# A helical minibinder on a GUN4-like domain, contact by contact

Target, a GUN4-like domain-containing protein from *Crocosphaera watsonii*: MAIYNSEDDCIKLRELLMLGKLKEADQKTAQIILKLTNREKQGCLYQEHLVDLPCHQLKIINQIWYEASNGYFGFSVQKKLYQDLGGKHYYDPKIWCAFGEKVGWRKNDNWLSYTDLNFNLWAPQGHLPMLGMQFWGLRGWLTLLINRLNSCQI
Starting binder, a 94-residue minibinder: MKFIKSIKIGGVENRFYRDEKTGKIAPPEVKYNKKELPPGLSVEQISKIALTVLLQSKPFTKKELRRIKRKLEKEGTPQALARAEAIKQYLALN

Structure prediction before any mutation:
Amino acid sequence: MAIYNSEDDCIKLRELLMLGKLKEADQKTAQIILKLTNREKQGCLYQEHLVDLPCHQLKIINQIWYEASNGYFGFSVQKKLYQDLGGKHYYDPKIWCAFGEKVGWRKNDNWLSYTDLNFNLWAPQGHLPMLGMQFWGLRGWLTLLINRLNSCQI
Amino acid sequence: MKFIKSIKIGGVENRFYRDEKTGKIAPPEVKYNKKELPPGLSVEQISKIALTVLLQSKPFTKKELRRIKRKLEKEGTPQALARAEAIKQYLALN
Repeated sequence: MAIYNSEDDCIKLRELLMLGKLKEADQKTAQIILKLTNREKQGCLYQEHLVDLPCHQLKIINQIWYEASNGYFGFSVQKKLYQDLGGKHYYDPKIWCAFGEKVGWRKNDNWLSYTDLNFNLWAPQGHLPMLGMQFWGLRGWLTLLINRLNSCQI
Repeated sequence: MKFIKSIKIGGVENRFYRDEKTGKIAPPEVKYNKKELPPGLSVEQISKIALTVLLQSKPFTKKELRRIKRKLEKEGTPQALARAEAIKQYLALN
């Protein structure tokens, strides 16, 4: 059984961001996390995968996005925006919808499709990474991600 | 909440409101118009962001940077050439 080393994929992620290829960078981020959790075949994460995301690699992924976007993108930016909206450690559908509007995933009471997202530097803060709606295999995944970021001190 | 102003940059509108309870400007409401694409960031801004990333994290070897620069030059858009210029400046410093 081969142990996944994310170093080369993270180098590729940095390259995609330096090339300005934000959609491809988002898709590469999803691929890295699927590999870290041994979920490439399934294409999505559930609760048990989110609570155990390795902190070191999650920190690296966040740092890459944060630096390449001059502080506009990254999981840590999404965490701060969620907390600023009054988000707690448990799922609240009103907070979830408010977050979606804040980061630009939701508009006029409708969630945008992945192809309708704004893959440009002028997108709202926290717009990326998003990874796709099918990537998140459970309701309330944002709350679980934020909880993991907190436990990783991100 | 009282509306203050709207700032539009290309296809993105940021609407600013004042929170009357705190007196502070609330986070903006952001709206998108796919049909009204922005002209993008200026060449100078894109180049500055790219150079800042290179200097802060030094994520690439010189060989990798030359390869990335060639890809950007082949693409040839003003935005790609701004990033290529950042790589040129970084290589001259290091």

## The site on the target

The target surface in question combines two helical stretches with nearby loops. One helical stretch carries Arg14, Glu15, Leu17, Met18 and Leu19 and runs into a loop at Gly20 and Lys21. The other carries Gln63, Glu67 and Ala68, with Asn70 and Tyr72 in the loop beyond. A separate loop adds Asn120, Leu121 and Trp122. The site therefore offers greasy patches, both signs of charge and a large aromatic ring.

No one has measured binding here: the structures and the effects described below all come from a structure prediction model. Each variant is compared with the working design, meaning the best binder found up to that point.

## Helix 1 and its neighbor on helix 2

Per the model, Leu51Arg + Ser57Ala, both on binder helix 1, probably boosts affinity for the target by a large margin. The starting binder has no reliably predicted placement, so its old contacts cannot be described. In the new pose, Arg51 hydrogen-bonds to target Asn70 and lies against it, while Ala57 only just reaches target Met18. A polar, charged arginine plausibly suits Asn70 better than leucine does, but the two mutations came together and their shares cannot be separated. The pair becomes the working design.

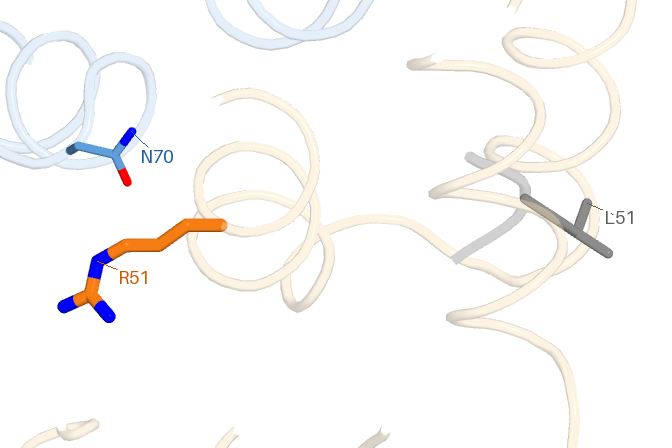
Close-up of Leu51Arg near target Asn70, with the old side chain in gray, the new one in orange and the target residue in blue; the old binder is laid onto the new pose. Dashes in these pictures mark polar contacts in a single prediction; the discussion ignores those that don't recur across predictions.

After Gln56Phe, in the middle of helix 1, the binder is predicted to bind far more loosely. In the working design, Gln56 nestles against target Met18 and Ala68. With phenylalanine there, the model no longer gives a trustworthy placement, so no replacement contacts can be read. The likely problem is size: a bulky aromatic ring may not fit where the slimmer glutamine did. The working design keeps Gln56.

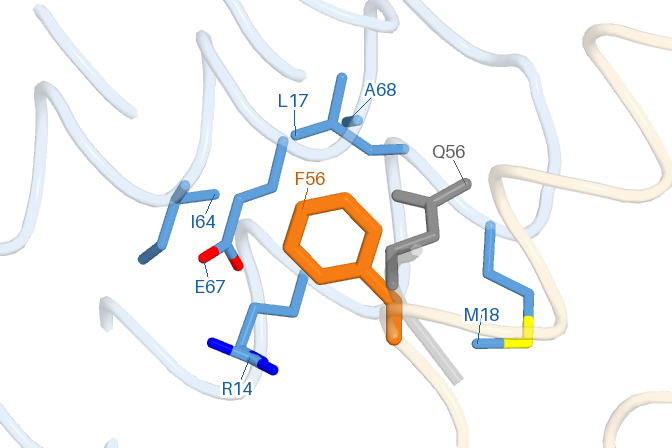
Close-up of Gln56Phe, with target Met18, Ala68 and neighboring residues drawn.

Lys48Tyr + Ile68Trp, on helices 1 and 2, is predicted to weaken binding severely. Lys48 starts with a backbone hydrogen bond to target Asn70 and its side chain against Trp122; Tyr48 instead lies against target Ser69, Tyr72 and Leu121. Trp68 keeps isoleucine's contacts with target Glu15, Met18 and Leu19 and adds a hydrogen bond to Glu15. Nearby, Thr52 gains a hydrogen bond to the backbone of Ala68 but leaves Ser69 and Leu121, and Pro59 leaves Arg14. Two large rings perhaps disturb the surrounding fit, though neither mutation can be blamed alone. The working design stands.

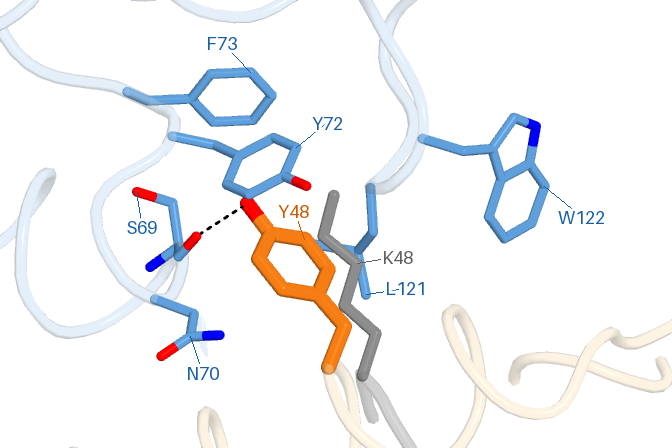
Close-up of Lys48Tyr, with target Ser69, Asn70, Tyr72, Leu121 and Trp122 among the residues drawn.

## Positions 73 and 70 on helix 2

Per the model, Glu73Arg probably lowers affinity for the target by a wide margin. Neither the glutamate nor the arginine makes a steady contact with the target. What changes lies elsewhere: Thr52 gives up target Ser69, and Gln79 gives up Trp122. The mutation reverses a charge, but the contacts do not show how that would reach those two residues, so the cause stays open. Glu73 is retained.

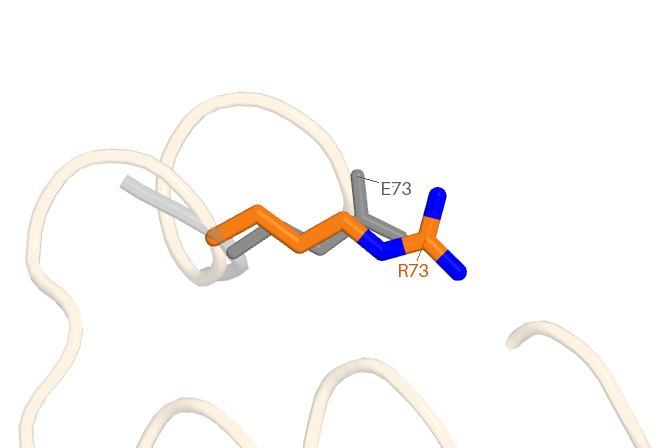
Close-up of Glu73Arg, where no target residue is close enough to be drawn.

After Arg70Lys, the binder is predicted to bind more tightly. This position, too, has no steady contact with the target before or after, and the swap keeps the positive charge. The one recorded gain is at Gln56, whose side chain now hydrogen-bonds to the backbone of target Met18. That may contribute, but the contacts do not explain how position 70 would bring it about. Lys70 joins the working design.

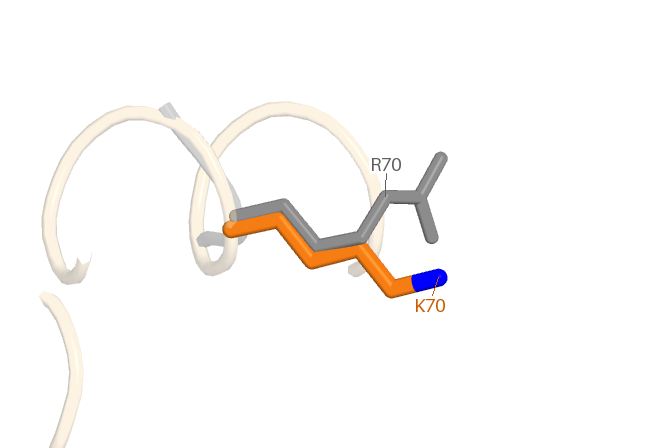
Close-up of Arg70Lys, where no target residue is close enough to be drawn.

## Along helix 1 and into the loop

Gln45Lys, near the start of helix 1, is predicted to weaken binding badly. Both side chains lie against target Trp122, so the direct contact survives. The losses are at its neighbors: Lys48 comes away from Trp122, and Gln56 loses its hydrogen bond to the Met18 backbone. A second positive charge one helical turn from Lys48 may push that lysine aside. Gln45 stays.

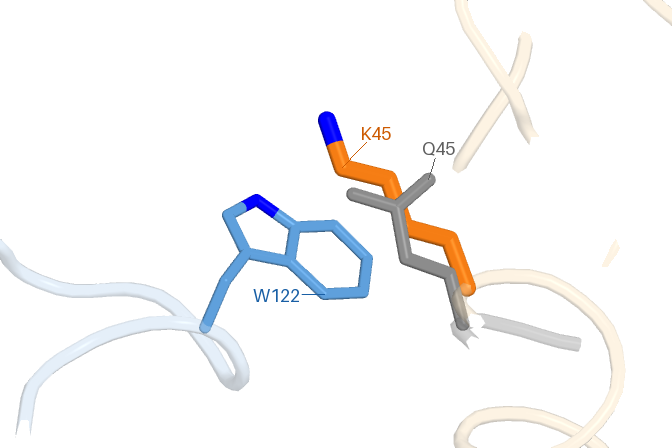
Close-up of Gln45Lys beside target Trp122.

Per the model, Phe60Lys, in the loop after helix 1, probably lowers affinity for the target drastically. Phe60 rests against target Arg14, Glu15 and Met18. With lysine in its place, the predicted placement is no longer dependable. The likely reason is the loss of a broad aromatic surface, which lysine's thin, charged chain cannot replace. Phe60 remains in the working design.

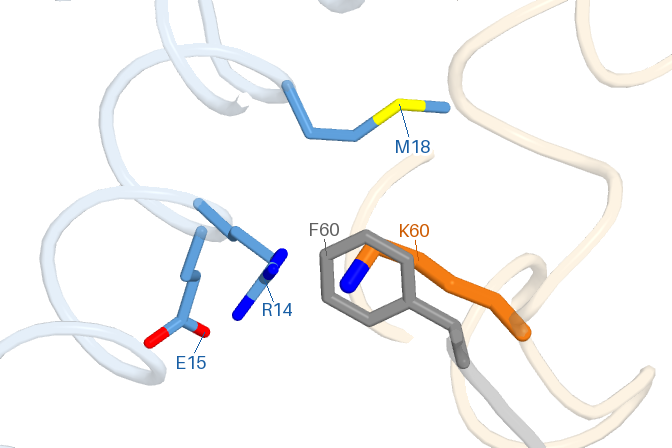
Close-up of Phe60Lys, with target Arg14, Glu15 and Met18 drawn.

After Leu55Gly, on helix 1, the binder is expected to bind more loosely. Leu55 sits against target Glu67, and glycine leaves only a marginal contact there. Gln56 gains a hydrogen bond to the Leu17 backbone and Arg83 reaches Leu19, but Lys48 leaves Trp122, Arg51 loses its hydrogen bond to Asn70, and Thr52 leaves Ala68. Glycine has no side chain and tends to loosen helices, which could account for changes on both sides of it. The working design keeps Leu55.

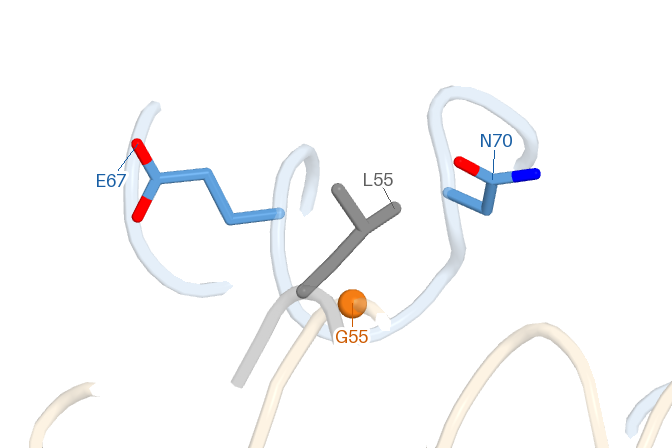
Close-up of Leu55Gly, with target Glu67 and Asn70 drawn.

## Helix 3 over Met18

Ile87Arg is predicted to weaken binding severely. On helix 3, Ile87 lies against target Met18, one greasy side chain against another. Once arginine takes its place, the model offers no placement worth interpreting. A long, charged side chain is probably a poor partner for Met18 here. Ile87 is kept.

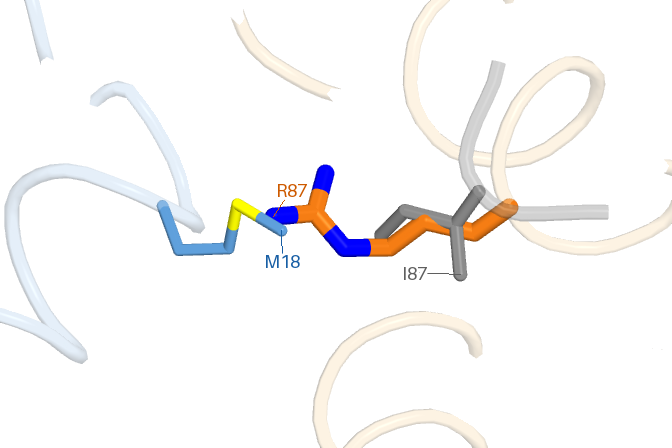
Close-up of Ile87Arg near target Met18, with the variant laid onto the earlier design's pose.

## The end of helix 1, by Arg14 and Glu67

Per the model, Pro59Arg probably boosts affinity for the target. Pro59 leans on target Arg14. Arg59 still does, despite the like charge, and also reaches Glu67, where it forms a salt bridge. Around it, Thr52 exchanges its contacts with Ala68 and Ser69 for a hydrogen bond to the Ala68 backbone, Leu55 meets Asn70 and Gln56 meets Leu17, while Ile49 leaves Trp122. The attraction to Glu67 plausibly outweighs the repulsion from Arg14. Arg59 enters the working design.

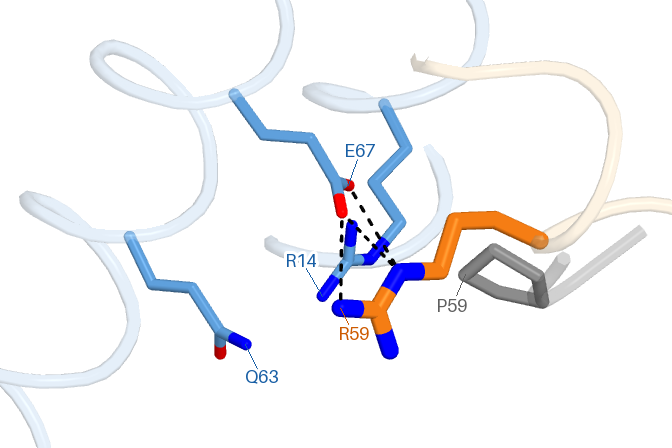
Close-up of Pro59Arg, with target Arg14, Gln63 and Glu67 drawn.

After Arg59Ile, the binder is predicted to bind far more loosely. Isoleucine keeps the contact with target Arg14 but loses both the packing and the salt bridge with Glu67. Neighboring Lys58 loses its own salt bridge to Glu67 as well. An uncharged side chain cannot pair with the glutamate, which is the likeliest reason for the drop. The working design holds on to Arg59.

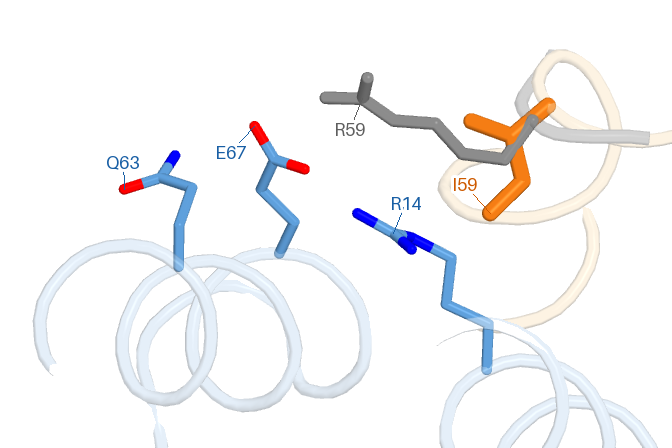
Close-up of Arg59Ile, with target Arg14, Gln63 and Glu67 drawn.

## Phe60 and its partners on helix 3

Phe60Gln + Gln79Tyr is predicted to weaken binding greatly. Gln60 keeps only faint contact with target Arg14, Glu15 and Met18. On helix 3, Gln79 had hydrogen-bonded to Asn120 and rested on Trp122; Tyr79 moves to Gly20 and Leu121. Gln56 trades its packing against Leu17 for a hydrogen bond to that residue's backbone, Thr52 loses its bond to the Ala68 backbone, and Lys58 its salt bridge to Glu67. Glutamine's smaller, polar surface is a plausible weakness at position 60, but the pair cannot be untangled. Neither mutation is carried forward.

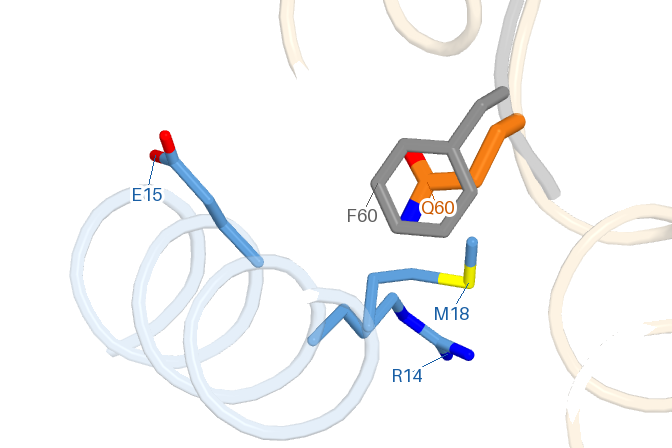
Close-up of Phe60Gln, with target Arg14, Glu15 and Met18 drawn.

Per the model, Phe60Val + Arg83Phe probably lowers affinity for the target by a large amount. Before the change, Phe60 covers target Arg14, Glu15 and Met18, and Arg83 on helix 3 lies over Leu19 and Gly20. Afterward, the predicted placement is too uncertain to assign contacts to either new residue. Valine is greasy but much smaller than phenylalanine, so it may cover too little, though Arg83Phe could equally be at fault. The working design is unchanged.

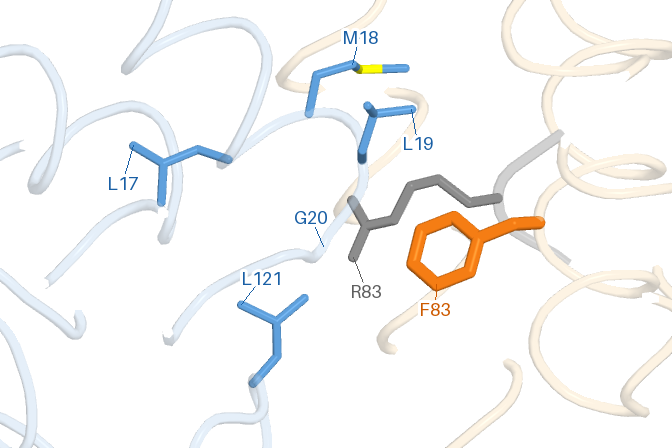
Close-up of Arg83Phe, with target Leu19, Gly20 and neighboring residues drawn.

## The loop before helix 1

After Leu41Met, the binder is expected to bind more loosely. Leu41 only grazes target Trp122, and Met41 has no steady contact at all. Elsewhere, Ile49 picks up Trp122 and Thr52 picks up Ala68 and Ser69, while Lys48 leaves Trp122, Thr52 loses its hydrogen bond to the Ala68 backbone, and Gln56 leaves Leu17. Leucine and methionine are both greasy and similar in size, and these mixed changes do not explain the result. Leu41 stays.

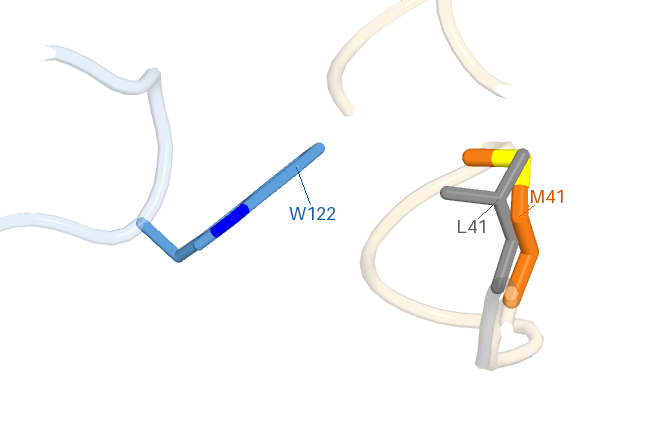
Close-up of Leu41Met near target Trp122.

## Helices 2 and 3 around Leu19

Leu72Ala + Glu75Gln, both on helix 2, is predicted to weaken binding severely. Leu72 fills space against target Leu19, which alanine scarcely reaches. Glu75 forms a salt bridge with target Lys21; uncharged Gln75 makes only slight contact with Leu19 and Lys21. Thr52 regains Ala68 and Ser69 but loses its hydrogen bond to the Ala68 backbone, Gln56 leaves Leu17, and Lys58 loses Glu67. Lost greasy surface and lost charge pairing are both plausible causes, and this variant cannot rank them. Both original residues remain.

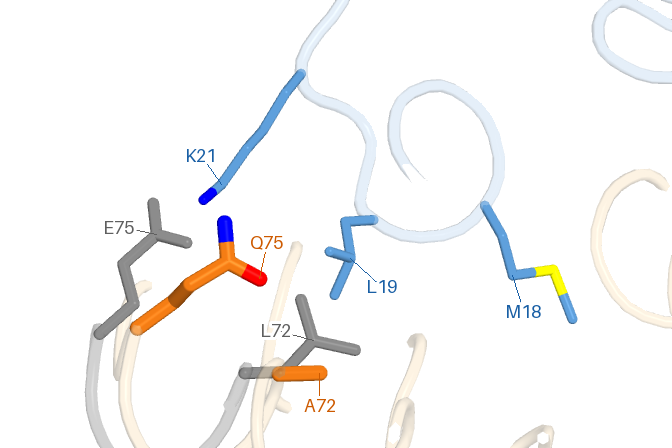
Close-up of Glu75Gln and Leu72Ala, with target Met18, Leu19 and Lys21 drawn.

Per the model, Arg83Lys probably lowers affinity for the target by a wide margin. Arg83 lies across target Leu19 and Gly20. Lys83 gives up that packing and hydrogen-bonds to the Met18 backbone instead. Thr52's hydrogen bond to the Ala68 backbone, Gln56's contact with Leu17 and Lys58's salt bridge to Glu67 disappear too. Since the positive charge is preserved, the lost coverage of Leu19 and Gly20 is the likelier culprit. The working design keeps Arg83.

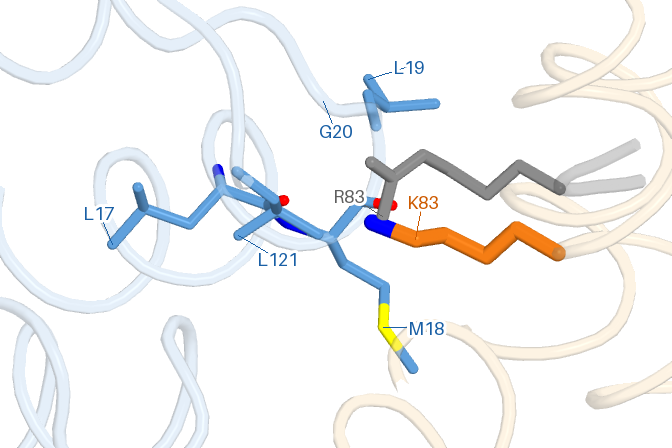
Close-up of Arg83Lys, with target Met18, Leu19, Gly20 and neighboring residues drawn.

After Leu65Asp, on helix 2, the binder is predicted to bind far more loosely. Leu65 makes only a glancing contact with target Met18, and Asp65 makes none that lasts. Gln56 gains hydrogen bonds to the backbones of Leu17 and Ala68, and Glu64 gains a salt bridge to Arg14, yet Arg51 leaves Asn70, Val53 leaves Met18 and Thr52 loses its bond to the Ala68 backbone. A negative charge in place of a greasy side chain may upset the local packing. Leu65 is kept.

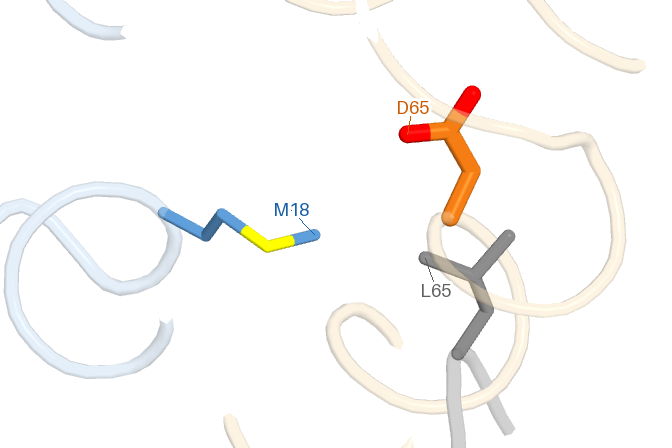
Close-up of Leu65Asp near target Met18.

## The best design

The best design overall is the working design as it stood after Pro59Arg. It carries Leu51Arg, Ser57Ala, Arg70Lys and Pro59Arg, and is predicted to bind far better than the starting binder, through a confidently modeled interface.

Final binder: MKFIKSIKIGGVENRFYRDEKTGKIAPPEVKYNKKELPPGLSVEQISKIARTVLLQAKRFTKKELRRIKKKLEKEGTPQALARAEAIKQYLALN

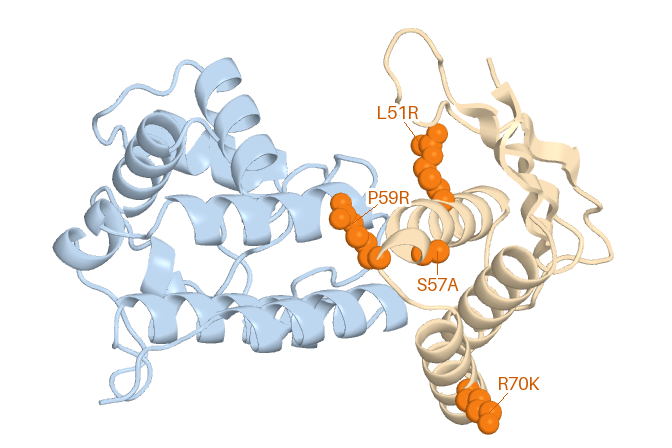
The whole final complex, with the target in pale blue, the binder in pale orange and the side chains that differ from the start as orange spheres.

## What this site asks of a binder

The predictions favor a greasy center around target Met18 and Leu19, covered by Phe60, Ile68, Leu72 and Ile87, with Val53 also touching Met18. Position 60 appears to want a large aromatic: lysine fails there alone, while glutamine and valine fail only alongside other mutations. Arginine is a poor choice at 87. The losses at 68 and 72 come from paired mutations, so those preferences are less certain.

Around this center, charge should match charge. Arg59 and Lys58 pair with target Glu67, Lys71 with Glu15, and Glu75 with Lys21. At 59, arginine is favored over both proline and isoleucine. The case for Glu75 rests on a paired variant, and Lys71 is never varied.

Shape matters as much as chemistry. Gln56 fits against Leu17, Met18 and Ala68, where phenylalanine fares badly. Arg83 covers Leu19 and Gly20 in a way lysine does not. Leu55 should not become glycine. Toward Trp122, Gln45 is preferred to lysine, and Lys48 and Gln79 are best left alone, though each was changed only together with another residue. Arg51 suits Asn70 in the model, but its benefit was never separated from that of Ala57.

Finally, positions with little or no direct contact still deserve caution. The predictions favor Leu41, Leu65, Lys70 and Glu73 over the alternatives tried, for reasons the contacts leave largely unexplained.